# Shaping a minibinder for a Rhodobacterales membrane protein

The target was a putative integral membrane protein from Rhodobacterales, possibly just one domain of it.

Target sequence: MLRSPLRRQYFIAASMLFLTQLPLPALAGFRVCNQTLDVVNIAVGNWDHDGWETSGWWVAGPNQCAEVIEADLSARYVYVYAQDVFRNPMFDGDTIMCVDAAEFRIRGKEDCLQRGKIAARFREVDTQNAKAWTFNIVTLAQ

The site combined target strand residues N41, V59, A60 and Q64 with loops carrying L37 to V39, W57, G61, P62, V85 to N88, and A101 to E103. The binder was a helical miniprotein of 68 residues.

Starting binder sequence: MTLEEMLEIMYEIFYEMLEAFLLSERLSGKEREKKIREFFEQMIAGYTDEQLRILFEKYRRKYLEQKQ

Co-folded model of the target and the binder:
Amino acid sequence: MLRSPLRRQYFIAASMLFLTQLPLPALAGFRVCNQTLDVVNIAVGNWDHDGWETSGWWVAGPNQCAEVIEADLSARYVYVYAQDVFRNPMFDGDTIMCVDAAEFRIRGKEDCLQRGKIAARFREVDTQNAKAWTFNIVTLAQ
Amino acid sequence: MTLEEMLEIMYEIFYEMLEAFLLSERLSGKEREKKIREFFEQMIAGYTDEQLRILFEKYRRKYLEQKQ
């Protein structure tokens, strides 16, 4: 009975009512949203009890988001870096931390080149002790 | 050069530049190729034909700069 729009309305309405009665998952962690037309590669840095750590890469297409930290944020400052496919930075930053050419998890932020890593300028993000934060990558003025 | 020829060249460059960032996702070669093509299609969908010609020149220039 594919010609029953009233039945579809009832199912949609019931599903919408069901969704409004259930708690949506609380937003947690650090989300990076790509608001550019480029495909971007994203890295994150933070302090994790044992020291500085950087991780990458998350790839985000236009208008896509990456959940680069999934747990509730426990640190006030999170560091973010992003580049286009040609490794040009999408934004500036003042904190030097380490990345690598492929997937990485790097401990420490000192001596990147001496350790065979790449030094990159991360943006320091003040999450204001929120348990969740969204950082938006936007197009620089052209 | 036709726009289709420009898109083919851009895709080859895009594939080479993005592949390394996806090696660690535990994807098969076929799955990785599909994912890269999907990212490319998402990117070019946001451009008009004229903007794609400009993007092609950017891609060609940036790729040549990396080969120096």

Every structure and binding outcome here was computed rather than measured. Each mutant was built from the running best, initially the starting design, and compared with it.

## The second helix and its neighbors

Q42L+Y59L replaced binder Q42, which hydrogen-bonded to target Q64, and binder Y59, which lay against target F86. With both leucines, the binder was predicted to bind far less readily. No reliable pose emerged, so the lost hydrogen bond and the lost aromatic ring both remained suspects.

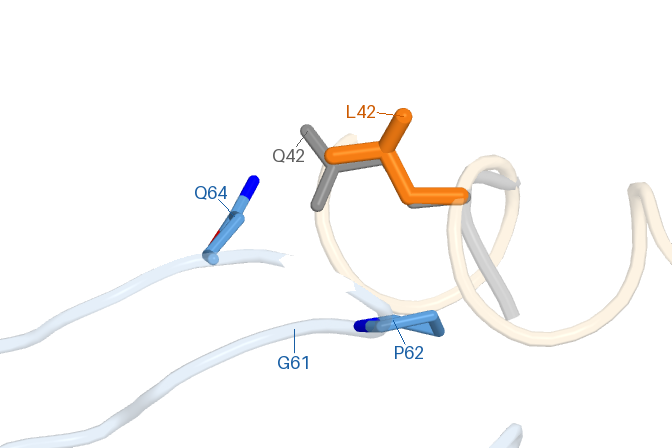
Q42L laid onto the earlier pose, with the old side chain gray, the new one orange, and target G61, P62 and Q64 blue. Dashes in these pictures mark polar contacts in a single prediction; the discussion ignores those that don't recur across predictions.

G46V added a side chain where the binder's glycine only grazed target L37. This mutant was expected to bind about the same, and it was not kept. The valine met target L37 and P62, and binder Y47 gained a hydrogen bond to the L37 backbone. However, binder L18 and F39 lost their packing against target V39, as did binder S24 against target E103, so gains and losses may have canceled.

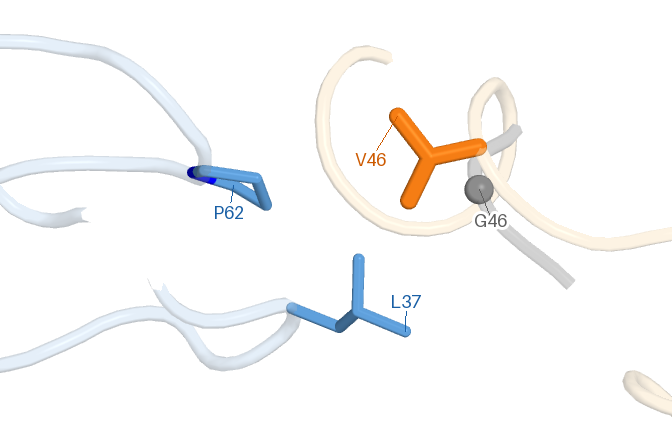
G46V beside target L37 and P62.

F39L+Y47M removed two binder rings: F39 covered target V39, V59, A60 and G61, while Y47 rested on target L37. The pair was predicted to roughly preserve affinity, and the running best stayed. The leucine only skimmed the surface and the methionine found no lasting partner, so the contacts did not explain this tolerance.

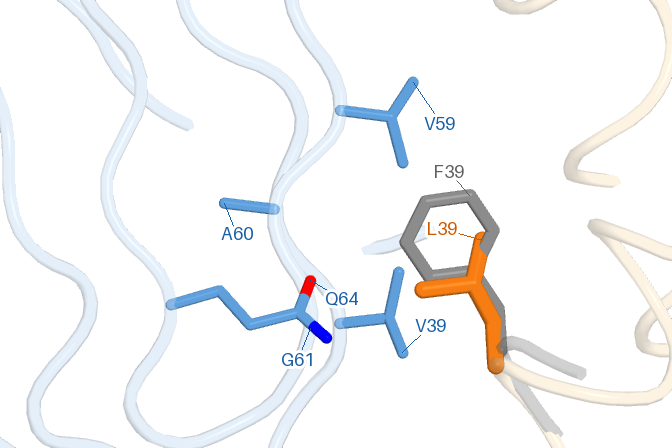
F39L with target V39, V59, A60, G61 and Q64.

## Along the target's loops

M17S+Q66H changed binder M17, which nestled against target V85 and F86, and binder Q66, which hydrogen-bonded to the F86 backbone. Modeled binding was far looser than for the running best. The mutant could not be placed with confidence. A small, polar serine would plausibly cover those greasy residues poorly, but neither mutation was tested alone.

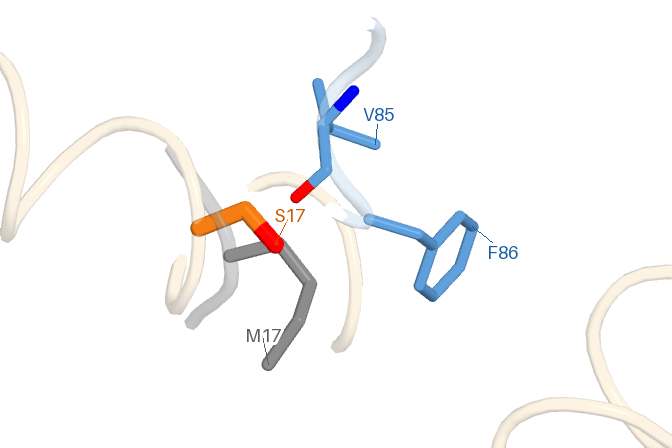
M17S laid onto the earlier pose, near target V85 and F86.

F21L trimmed a binder ring that touched target N41, W57 and R87. Carrying it, the binder was expected to attach less firmly. Leucine kept N41 and W57 but no longer reached R87. Binder L18 and L22 also lost their packing on target V39 and V59 respectively, and a new hydrogen bond from binder Y47 to target D38 apparently could not compensate.

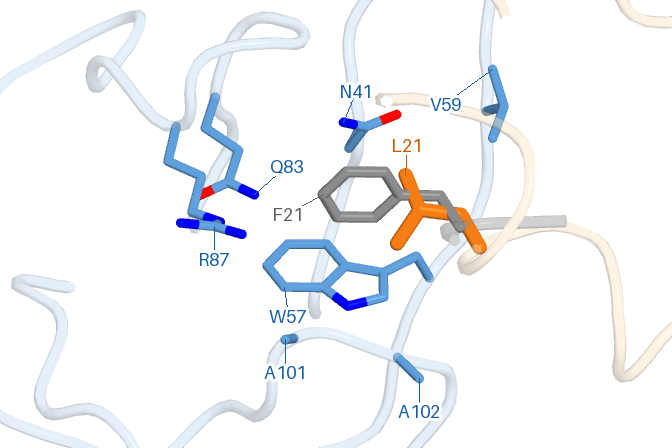
F21L among target residues including N41, W57 and R87.

S24Y enlarged a binder loop residue that sat against target E103. The resulting binder was predicted to engage less readily. Yet the tyrosine contacted target G56, W58 and E103, and its backbone hydrogen-bonded to E103. These added contacts left the decline unexplained.

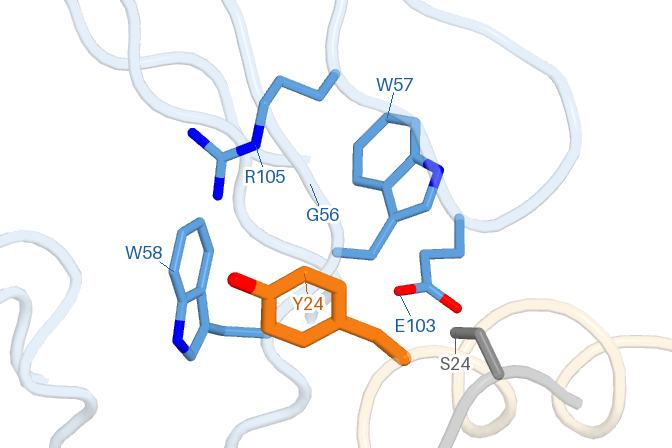
S24Y near target G56, W58 and E103.

## The patch around target V39 and V59

M43V shortened a side chain on the binder's second helix that leaned on target V39. Here the prediction was much worse binding, with no dependable pose. Methionine is long and flexible, whereas valine branches close to the backbone and suits helices less well, so both reach and helix stability may have suffered.

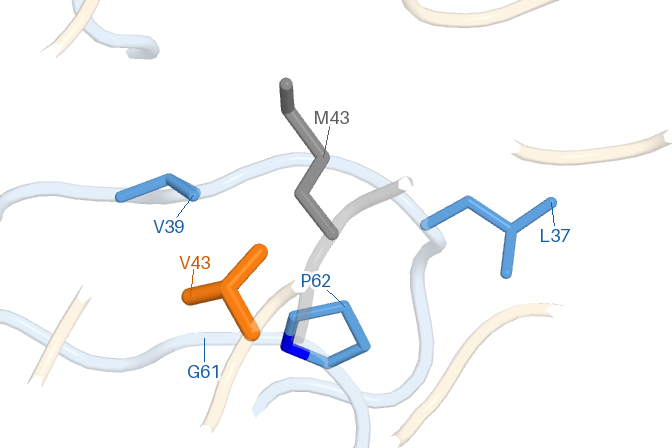
M43V with target L37, V39, G61 and P62.

L18F+L22I altered two leucines on the binder's first helix. Both touched target V59, and L18 also touched target V39. Computed affinity fell sharply. The phenylalanine held only V59 and the isoleucine made no consistent contact, while binder S24 and F39 lost their packing on target E103 and A60 respectively. Both replacements were hydrophobic, which suggests that shape was the problem.

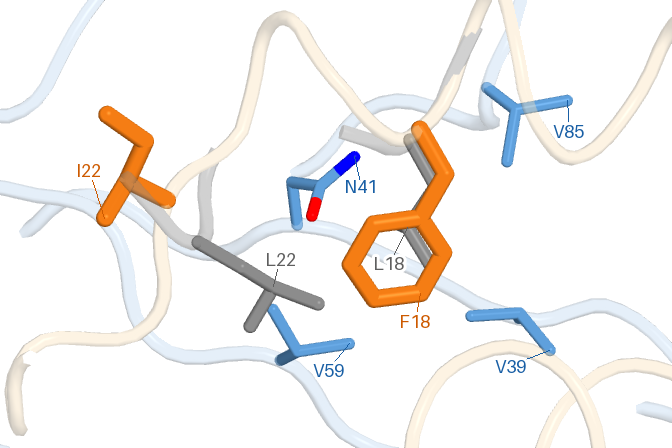
L18F+L22I facing target V39, N41, V59 and V85.

A20G+M43I changed binder A20, which brushed target A101, A102 and E103, along with the methionine on target V39. This mutant was modeled as binding far more loosely than the running best. The binder shifted, bringing its I43 and F21 onto target V59, while its L18 left target V39 and V59 and its M17 left target F86. Glycine may have loosened one helix, or isoleucine may have fitted poorly on the other.

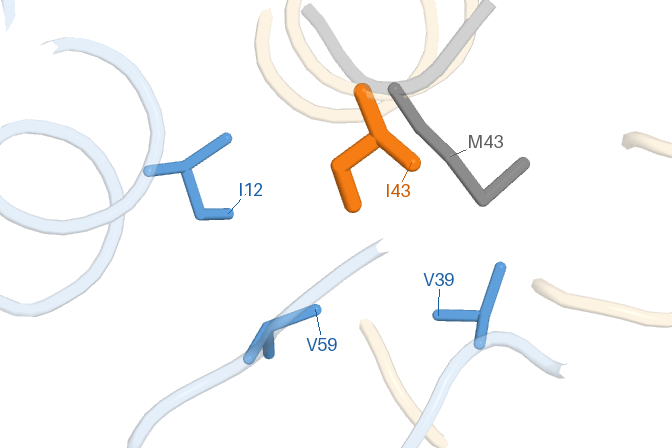
M43I near target I12, V39 and V59, with the old binder laid onto the new pose.

L22F put a ring in place of a binder leucine resting on target V59. With it, the binder was expected to hold on far less firmly. No trustworthy pose was found, but the position may have lacked room for a bulky, rigid side chain.

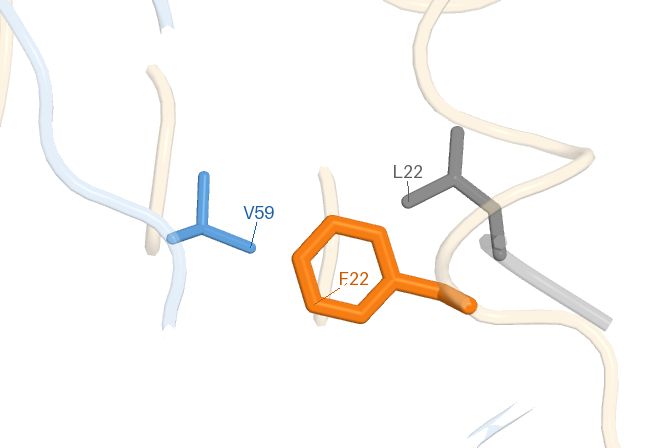
L22F beside target V59.

M17I+M43Y replaced the binder methionines that met target V85 and F86, in the case of M17, and target V39, in the case of M43. The binder was predicted to bind much less readily, and its placement was uncertain. Stiffer side chains may have been unable to follow the surface as methionine did, though the two effects could not be separated.

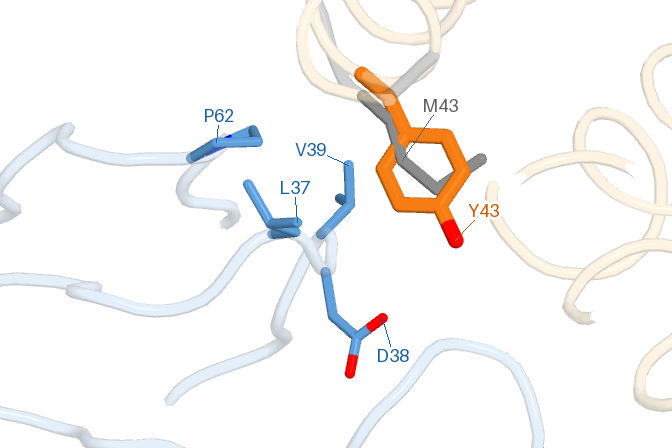
M43Y laid onto the earlier pose, with target L37, D38, V39 and P62.

F39W+M43V enlarged the binder ring over target V39, V59, A60 and G61 while shrinking its neighbor on target V39. The computed result was far worse binding. Tryptophan kept most of the old ring's partners and hydrogen-bonded to target Q64, but the valine sat on target P62 instead of V39. Since M43V alone had fared badly, the larger ring seemingly failed to rescue it.

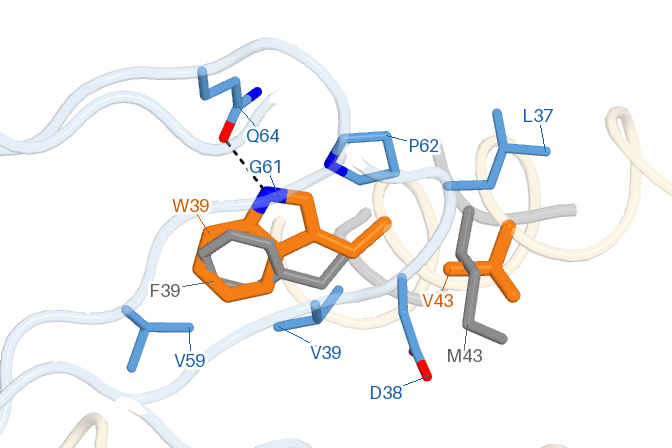
F39W+M43V with target residues including V39, V59, P62 and Q64.

## Around target F86 and R87

M17F placed an aromatic ring where the binder's methionine met target V85 and F86. The mutation was predicted to lower affinity. The ring kept both partners and binder K58 gained contact with F86, but binder I13 lost it. The extra bulk may have disturbed how neighboring side chains surrounded the target's ring.

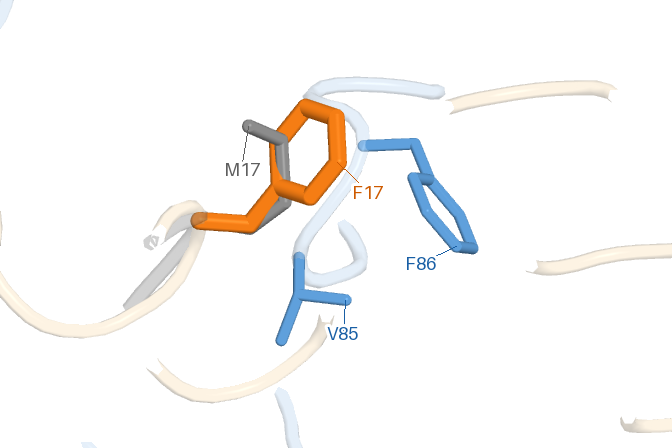
M17F against target V85 and F86.

Q66Y, on the binder's third helix, replaced the glutamine that hydrogen-bonded to the backbone of target F86. Modeled binding was tighter, and this mutant became the running best. The tyrosine gave up that bond and only grazed target R87, but binder M17 now packed against R87 and hydrogen-bonded to it through its own backbone. The benefit may therefore have been indirect, coming from a better seat for the target's arginine.

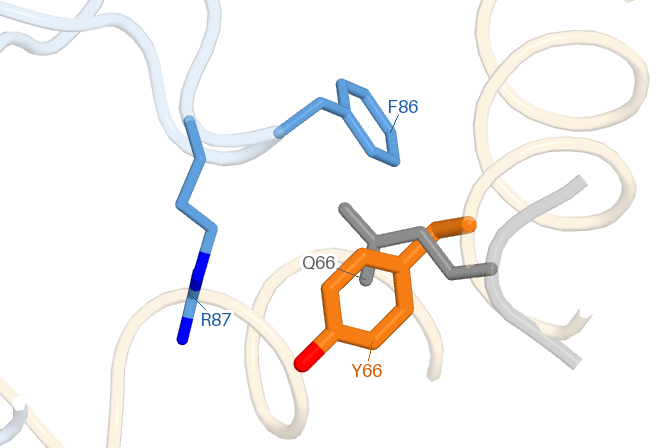
Q66Y near target F86 and R87.

M17V+L23R, built on Q66Y, changed the binder methionine now touching target V85, F86 and R87, plus a binder loop leucine with no regular target partner. Carrying both, the binder was expected to attach less firmly. The pose moved, the valine lost R87, and the new arginine only brushed target E103. Binder Y63 and Y66 settled onto target F86, apparently without making up the loss.

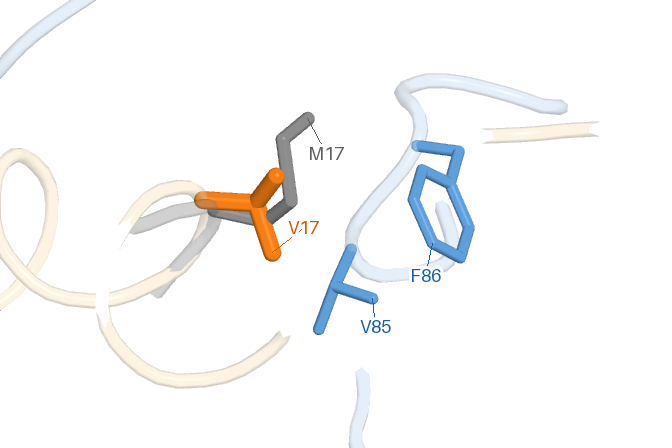
M17V beside target V85 and F86, with the old binder laid onto the new pose.

M17V without L23R shortened the same binder side chain against target V85, F86 and R87. This binder was predicted to bind far less readily than the Q66Y running best. Again the pose moved, R87 was lost, and binder Y63 and Y66 met F86, but binder F14 also came away from target V85. Valine probably lacked the reach for this loop, and the comparison suggests that L23R had softened the damage.

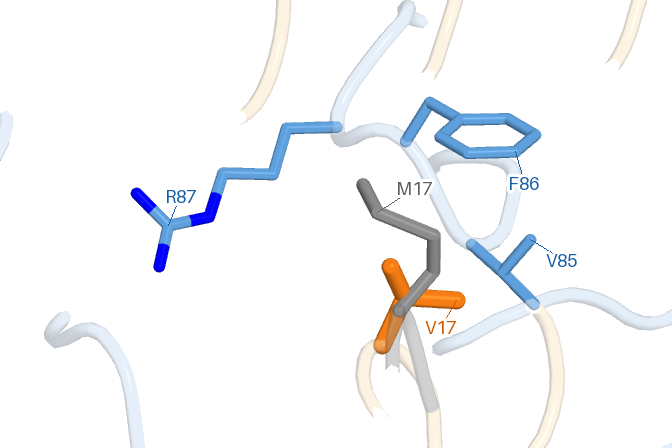
M17V with target V85, F86 and R87.

A20E+F21T made two neighboring binder positions polar. A20 lightly touched target A101 and A102, while F21 lay against target N41, W57, Q83 and R87. The pair was predicted to enhance affinity, and it joined Q66Y in the running best. Binder E20 formed a salt bridge with target R87 and packed against A101. Binder T21 hydrogen-bonded to target N41 while staying against W57, and binder L23 gained a backbone-to-backbone hydrogen bond with target E103.

F21L had also shrunk position 21, but it had dropped the R87 contact and offered N41 no polar partner. Here glutamate took over the arginine and threonine supplied a hydroxyl for the asparagine. That division of labor is a plausible explanation, although neither mutation can be credited alone.

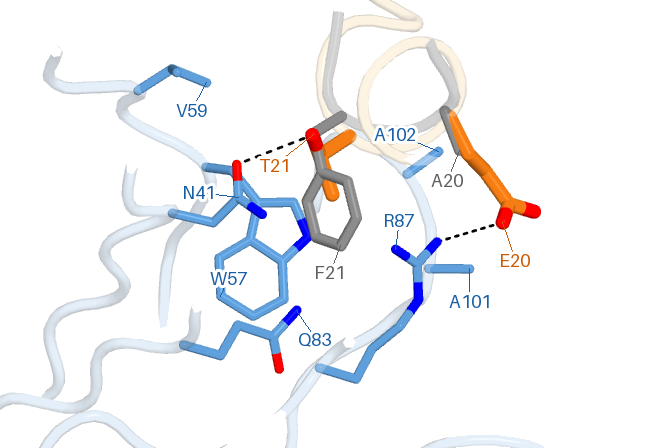
A20E+F21T among target residues including N41, W57, R87 and A101.

## The whole interface

The best design overall carried A20E+F21T+Q66Y. It was predicted to bind far better than the start, with a confidently modeled interface.

Final binder sequence: MTLEEMLEIMYEIFYEMLEETLLSERLSGKEREKKIREFFEQMIAGYTDEQLRILFEKYRRKYLEYKQ

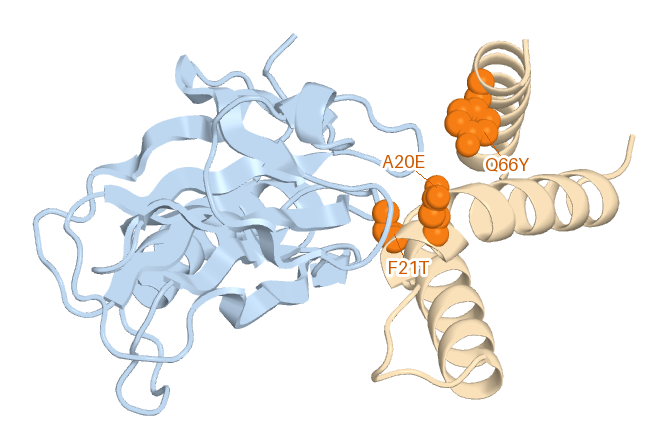
The final complex, with the target pale blue, the binder pale orange, and the side chains changed by A20E+F21T+Q66Y as orange spheres.

The predictions favored a closely fitted hydrophobic center, with binder F14, L18, L22, F39 and M43 covering the patch formed by target V39, V59 and V85. Beside it, binder I13, M17, Y59 and K62 gathered around target F86. Flexible methionine was preferred at binder positions 17 and 43, where every mutant with a replacement fell behind, and leucine at 18 and 22. Positions 39, 46 and 47 tolerated some change.

Around that center, the predictions favored matched polar partners: glutamate at binder position 20 for target R87, together with threonine at 21 for target N41. In the final model, binder Q42 hydrogen-bonded to target Q64, and the binder's loop held target E103 through the L23 backbone, an S24 hydrogen bond and an R26 salt bridge. Tyrosine was favored at binder position 66 despite little direct contact.

The predictions argued against valine at binder positions 17 and 43, and against aromatic bulk at 17, 22 and 24, even where a larger side chain touched more of the target.